The target was a winged helix-turn-helix transcriptional regulator of the MarR family, from Bacillota. Its largely helical site combined a nonpolar patch with a stretch rich in arginine and histidine.

Target sequence: MKNTKLTEKEFNIWTEWKRTCDDVFALVINETLPLTGLSAGDFGVLDRLIKEKSHKMRQIELSDSMGWSKSRLSHHLTRMEKRNLITREPILGGIMIVLTEEGKTQITNAQPIMADAIKKYFLDYLTEDDYKAIERLADILPKFDFRK

Starting minibinder, 74 residues: SEDDELDREAEEIARQLFAKYGPHLAGFPLTDDIAADLVDDFLPHLGPEAEPRMFDPEFERRAIAYLRALLARR

A model of the two together, with the target as the first chain:
Amino acid sequence: MKNTKLTEKEFNIWTEWKRTCDDVFALVINETLPLTGLSAGDFGVLDRLIKEKSHKMRQIELSDSMGWSKSRLSHHLTRMEKRNLITREPILGGIMIVLTEEGKTQITNAQPIMADAIKKYFLDYLTEDDYKAIERLADILPKFDFRK
Amino acid sequence: SEDDELDREAEEIARQLFAKYGPHLAGFPLTDDIAADLVDDFLPHLGPEAEPRMFDPEFERRAIAYLRALLARR
Repeated sequence: MKNTKLTEKEFNIWTEWKRTCDDVFALVINETLPLTGLSAGDFGVLDRLIKEKSHKMRQIELSDSMGWSKSRLSHHLTRMEKRNLITREPILGGIMIVLTEEGKTQITNAQPIMADAIKKYFLDYLTEDDYKAIERLADILPKFDFRK
Repeated sequence: SEDDELDREAEEIARQLFAKYGPHLAGFPLTDDIAADLVDDFLPHLGPEAEPRMFDPEFERRAIAYLRALLARR
């Protein structure tokens, strides 16, 4: 039986990367959730929809953009629909997710609050070289494929 | 048993959520929908094999109940 091992340095990079990402995300959500009433998933869906000129996206495009399985997104959208934040419209070849007026109001109020928190806990710490490194890693690292 | 395993997993996720979010949620009226979103958002951090738990209503109910208990004990 072959036992693959990490060096101490490799283990530290792995564990610190995961911990840092988790901590930054938690700090942002901890500050914003009480102010907005939106979960991270709520914000992620609404922010993508409002940024589309039409204020709607195909469900598969939204799933790909968020890095979520179709099942996870559909489950979350069901809760959002009950709160009248989005609607789902059947279309040829799929489902269109459409921003409601209530959803528009909620995301418009939330965007500056979320932006301040993201800057405070993440972006304000970055140099330009850090931005380039993050963009490169996002480009070269593998992505989970939910279509299998 | 499967019931004991379900309960143990629900308690564990609640403890991890409380460690990460608990101090900042004090006084916030945590609705069941928001609590379910927190559970669902956290499950993938445990690995992709944990994701099916978000479709198990009994798991979510127990996880939310444990989380509320932790928030109340402060």

Every structure and binding effect described here was computed rather than measured.

## Design 1

For binding to the target, H24→A with H45→R was predicted to be beneficial. In helix 1, alanine kept histidine's contact with target N30, added a backbone hydrogen bond to it and reached P34. In helix 2, arginine only grazed target D22 and F25, whereas histidine had hydrogen-bonded to D22. Both substitutions entered the working design, their separate contributions unknown.

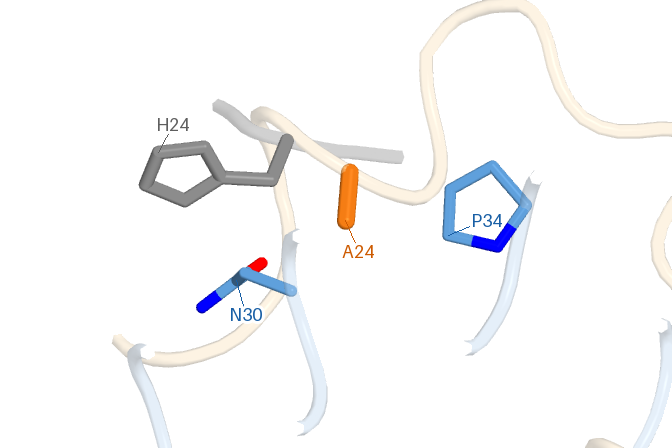
H24→A is shown with the old side chain gray, the new one orange, and target N30 and P34 blue. The close-ups each come from a single predicted structure, whose polar contacts are dashed; only those that persist from model to model count as bonds in the text.

## Design 2

The prediction classed D41→E with F55→L as affinity-reducing. Position 41, in helix 2, traded its salt bridge with target R72 for contacts with A40 and G41. In helix 3, leucine retained target S71 but lost R72 and H75. Either loss could explain the result, and neither substitution was kept.

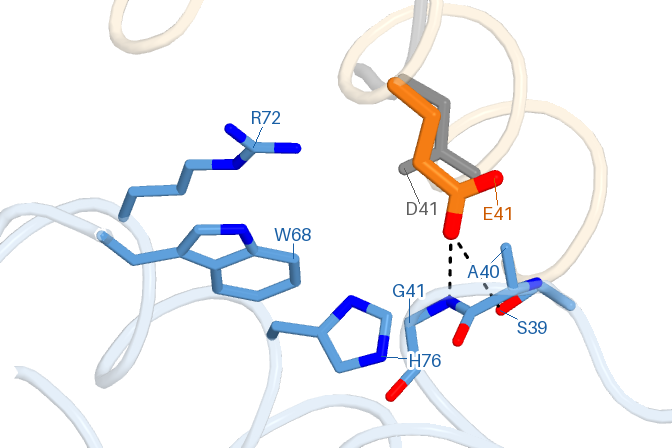
D41→E is shown among target A40, G41 and R72.

## Design 3

The best guess from modelling was that F42→E with D56→N strengthened binding. Neither position, in helix 2 and a loop respectively, touched the target steadily before or after, so contacts did not explain the gain. Both substitutions were carried forward.

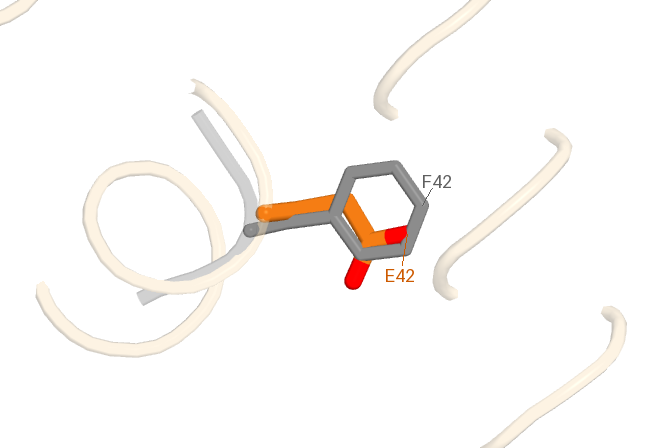
F42→E is shown with no target residue close enough to draw.

## Design 4

F28→Y likely left complex formation about unaffected, by prediction, and was not adopted. This loop ring still lay against target L33 and P34, though no longer G37, suggesting that either aromatic residue could cover the nonpolar patch.

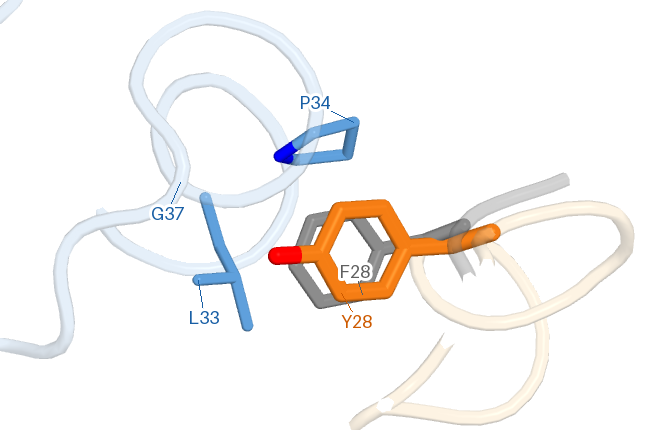
F28→Y is shown beside target L33, P34 and G37.

## Design 5

For predicted binding, A24→N with F28→Y was harmful, and both were dropped. Asparagine held target N30 but lost P34, while tyrosine touched only P34. Since tyrosine alone had been tolerated, the cost probably came from asparagine or from the pairing.

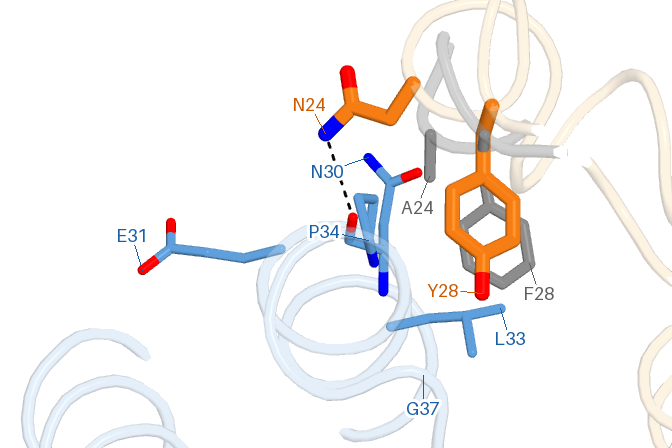
A24→N and F28→Y are shown near target N30, L33 and P34.

## Design 6

M54→N with E60→A was computed to be affinity-reducing and was set aside. In helix 3, methionine had rested on target R72 and made a backbone hydrogen bond to H75; the shorter, polar asparagine did neither. In helix 4, alanine lost glutamate's glancing contacts with target H75 and R79.

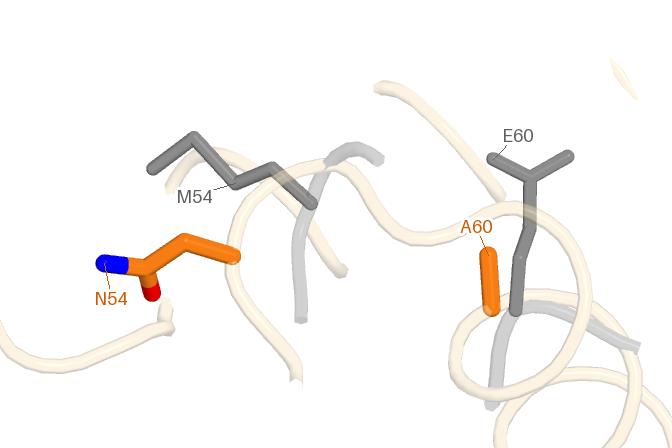
M54→N and E60→A are shown with the old binder laid onto the new pose and no target residue close enough to draw.

## Design 7

Modelling suggested that A24→G with D40→Q greatly weakened binding. Glycine kept the backbone hydrogen bond to target N30 but had no side chain to pack against N30 and P34. In helix 2, neutral glutamine touched target H75 in place of a salt bridge to R79. The working design stood.

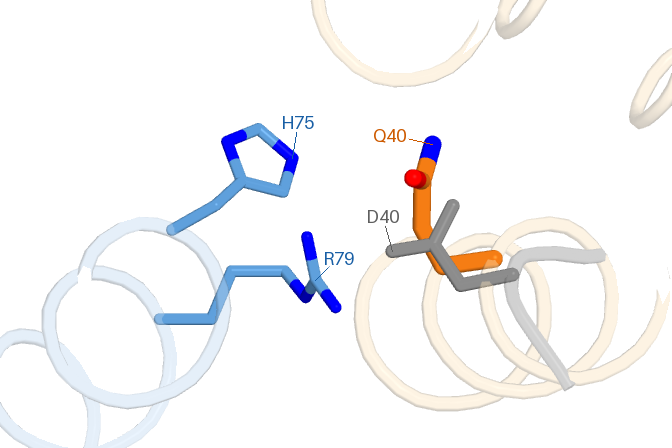
D40→Q is shown with target H75 and R79.

## Design 8

P44→A likely favored complex formation, by a large predicted margin, and joined the working design. Proline had made no steady contact, and alanine merely brushed target R72. However, binder R45 now settled against target D22, near K18, and binder P48 against target F144. Removing proline may have let helix 2 seat these neighbors better.

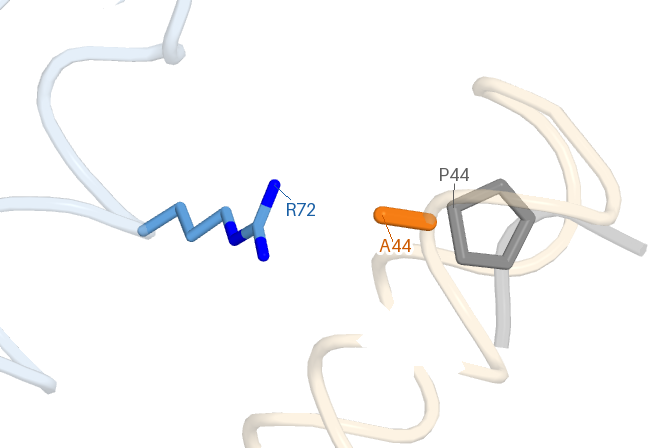
P44→A is shown near target R72.

## Design 9

For modelled binding, L38→M with A44→I was harmful, and neither was retained. In helix 2, methionine met target L33 as leucine had. Isoleucine packed against target R72 and F146, but binder R45 lost its packing on target D22, perhaps displaced by the added bulk.

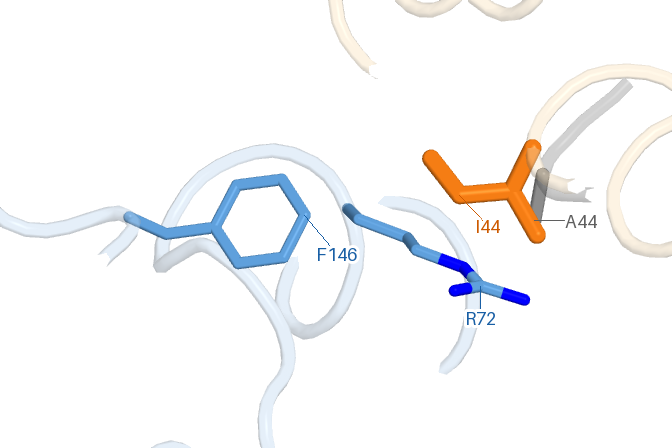
A44→I is shown with target R72 and F146.

## Design 10

The prediction classed L6→E with F55→Y as roughly affinity-neutral, and neither was adopted. Position 6, in helix 1, stayed out of the interface. Tyrosine preserved the ring contacts with target S71, R72 and H75, and its extra hydrogen bond to the R72 backbone brought no evident advantage.

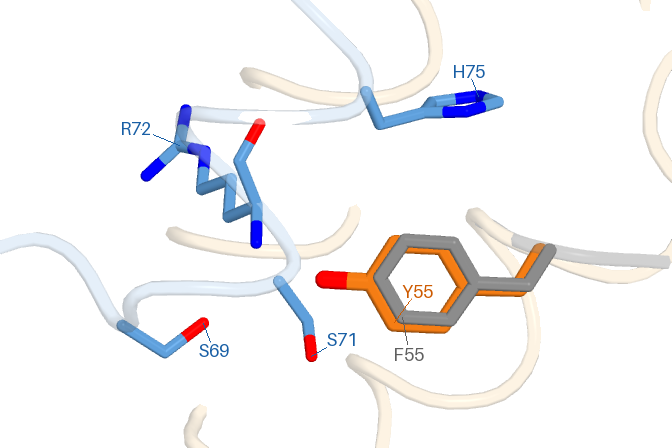
F55→Y is shown against target S71, R72 and H75.

## Design 11

The expectation was that R45→Y with E51→D greatly weakened binding, and both were discarded. Tyrosine replaced a salt bridge to target D22 with hydrogen bonds to K18 and D22. In helix 3, aspartate, one carbon shorter than glutamate, lost the hydrogen bond to target S69. Binder F55 also left target R72.

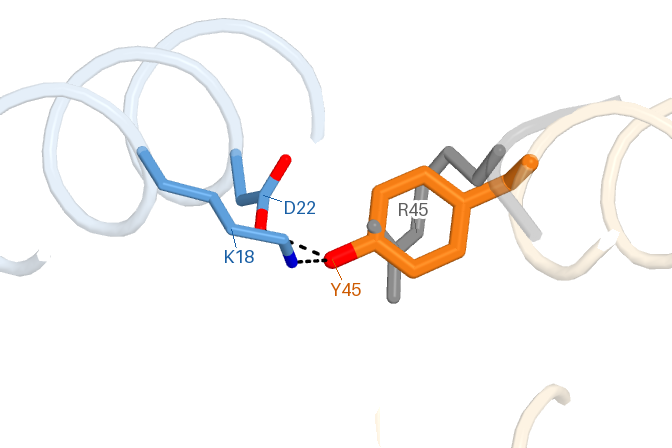
R45→Y is shown beside target K18 and D22.

## Design 12

D37→E with D41→N likely disfavored complex formation, according to the model. In helix 2, the longer glutamate still touched target S39 and H76 but lost hydrogen bonds to both and the salt bridge to R79. Asparagine offered target R72 a hydrogen bond without an opposing charge. Both aspartates stayed.

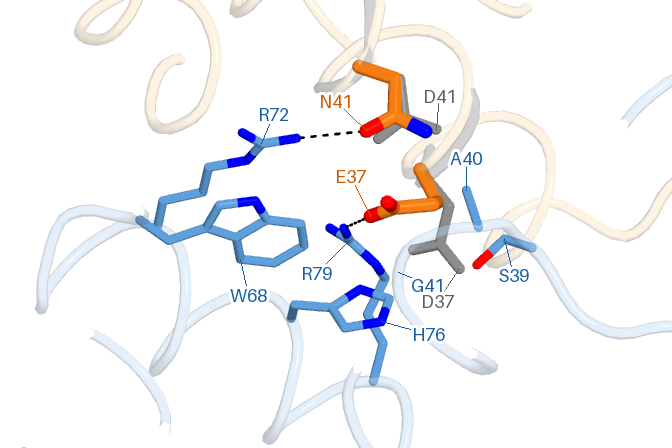
D37→E and D41→N are shown among target S39, R72, H76 and R79.

## Design 13

For predicted binding, E51→P with E60→R was very harmful, and neither was kept. Proline gave up the hydrogen bond to target S69, while arginine put a positive charge near target R79, presumably an unfavorable pairing. Binder L38 and M54 also lost their contacts.

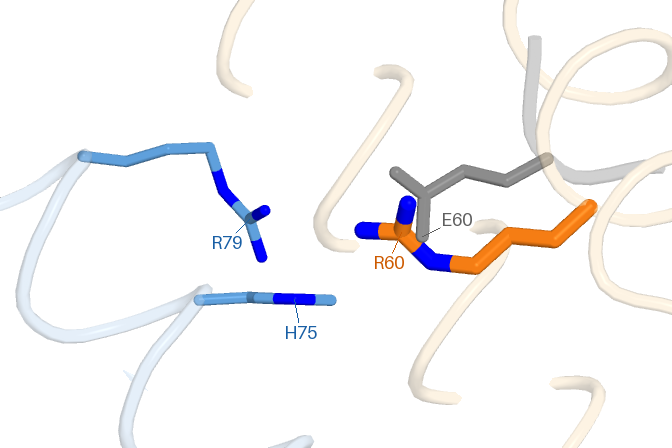
E60→R is shown near target H75 and R79, with the old binder laid onto the new pose.

## Design 14

L38→V with D41→L was computed to be affinity-reducing and was dropped. The smaller valine scarcely reached target L33, and leucine exchanged the salt bridge with target R72 for packing on F25. A new salt bridge from binder E60 to target R79 apparently did not compensate.

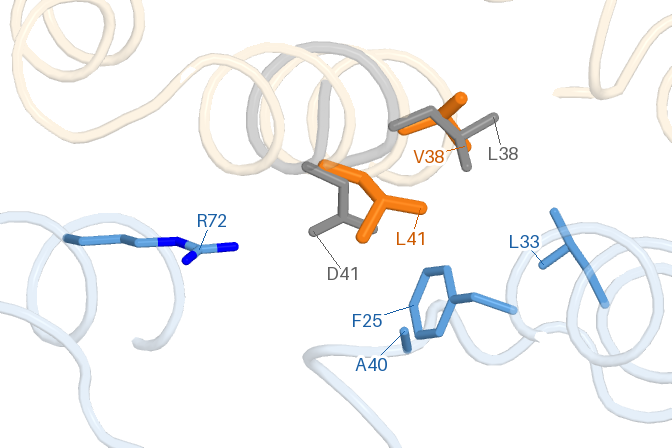
D41→L and L38→V are shown with target F25, L33 and R72.

## Design 15

Modelling suggested that R45→K left binding essentially unchanged. Lysine kept the salt bridge to target D22, losing both the packing there and the proximity to positively charged K18, changes that may have offset each other. Arginine remained in the working design.

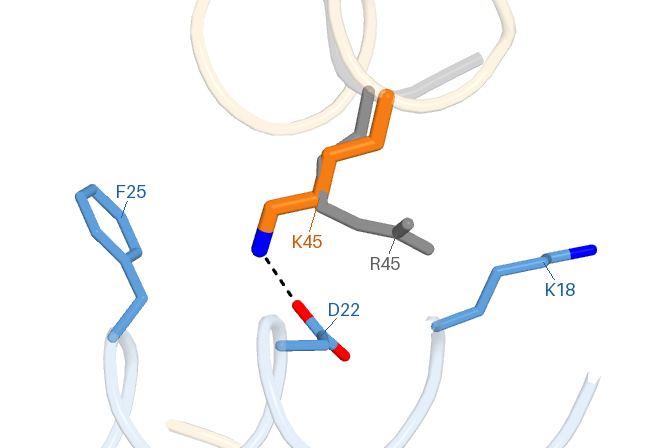
R45→K is shown near target K18, D22 and F25.

## Design 16

R45→M with E51→D likely disfavored complex formation, by a large predicted margin, and was rejected. Methionine touched target D22 without a salt bridge, aspartate again missed S69, and binder M54 and F55 each lost some contact. As in design 11, the lost charge and the shortened acid could not be judged separately.

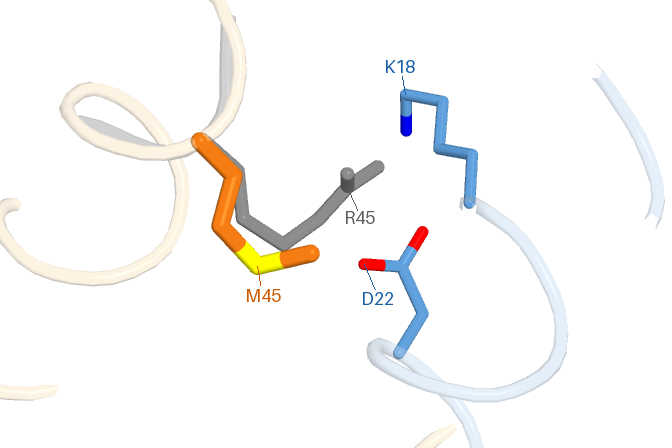
R45→M is shown with target K18 and D22.

## Design 17

For computed binding, D37→G with E60→A was very harmful, and neither was carried forward. Glycine surrendered the hydrogen bonds to target S39 and H76 and the salt bridge to R79. Alanine lost only marginal contacts, making position 37 the likelier, though unproven, cause.

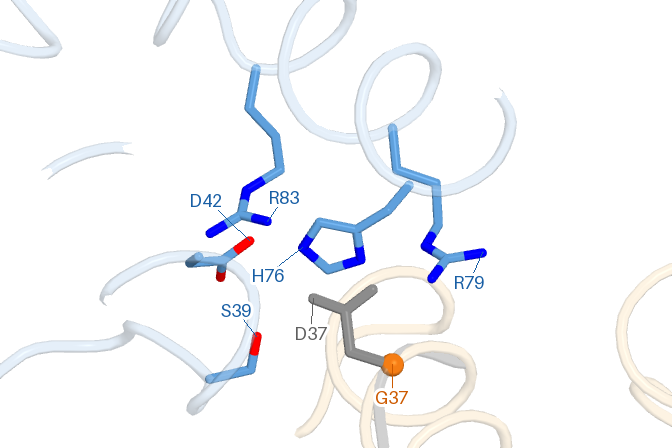
D37→G is shown among target S39, H76 and R79.

## Design 18

The prediction classed D37→Y as strongly affinity-reducing, so aspartate stayed. The ring spread over target S39, A40, G41, W68 and H76 and hydrogen-bonded to the G41 backbone, but aspartate's hydrogen bonds and salt bridge vanished. Binder L38 and R45 lost packing too. Broader contact seemed a poor replacement for a close polar fit.

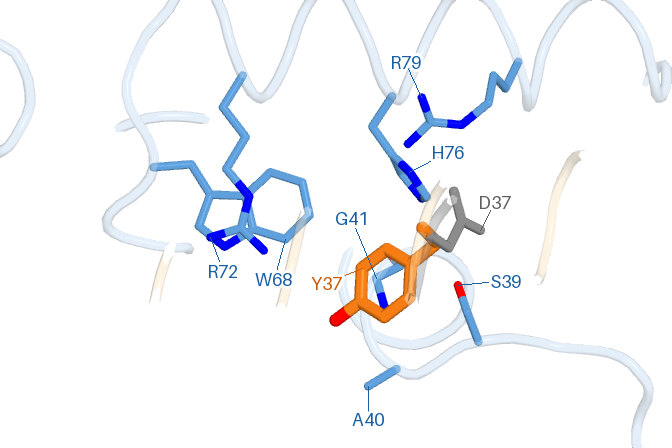
D37→Y is shown among target S39, G41, W68, H76 and R79.

## What the predictions favored

Design 8 was best overall, combining H24→A, F42→E, P44→A, H45→R and D56→N. It was predicted to bind far better than the start, with a confidently modelled interface.

Final sequence: SEDDELDREAEEIARQLFAKYGPALAGFPLTDDIAADLVDDELARLGPEAEPRMFNPEFERRAIAYLRALLARR

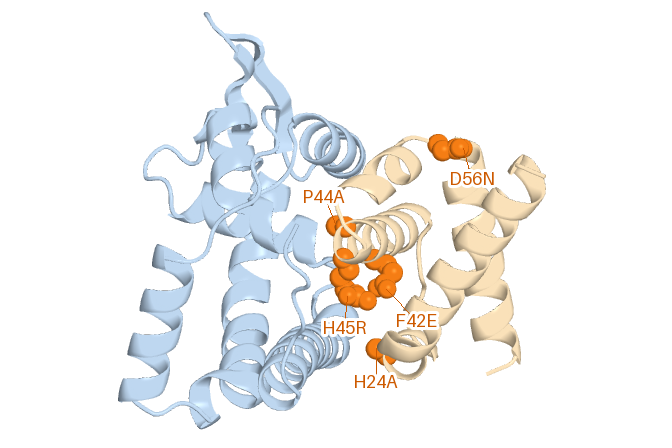
The final complex is shown with the target pale blue, the binder pale orange and the side chains changed from the start as orange spheres.

The predictions favored short acids along binder helix 2: D37 for target S39, H76 and R79, D40 for R79, and D41 for R72. They also favored alanine at 44 and accepted arginine or lysine at 45, opposite target D22. The target's nonpolar patch at L33 and P34 suited alanine at 24, an aromatic ring at 28 and leucine at 38. In binder helix 3, E51 reached target S69, while M54 and an aromatic residue at 55 covered target R72 and H75.

The clearest things to avoid were proline at 44 and tyrosine at 37, each isolated by a single substitution. Paired substitutions argued, less specifically, against neutralizing or lengthening the aspartates, removing the charge at 45, shortening the side chains at 38, 51 or 54, and placing a positive charge beside target R79.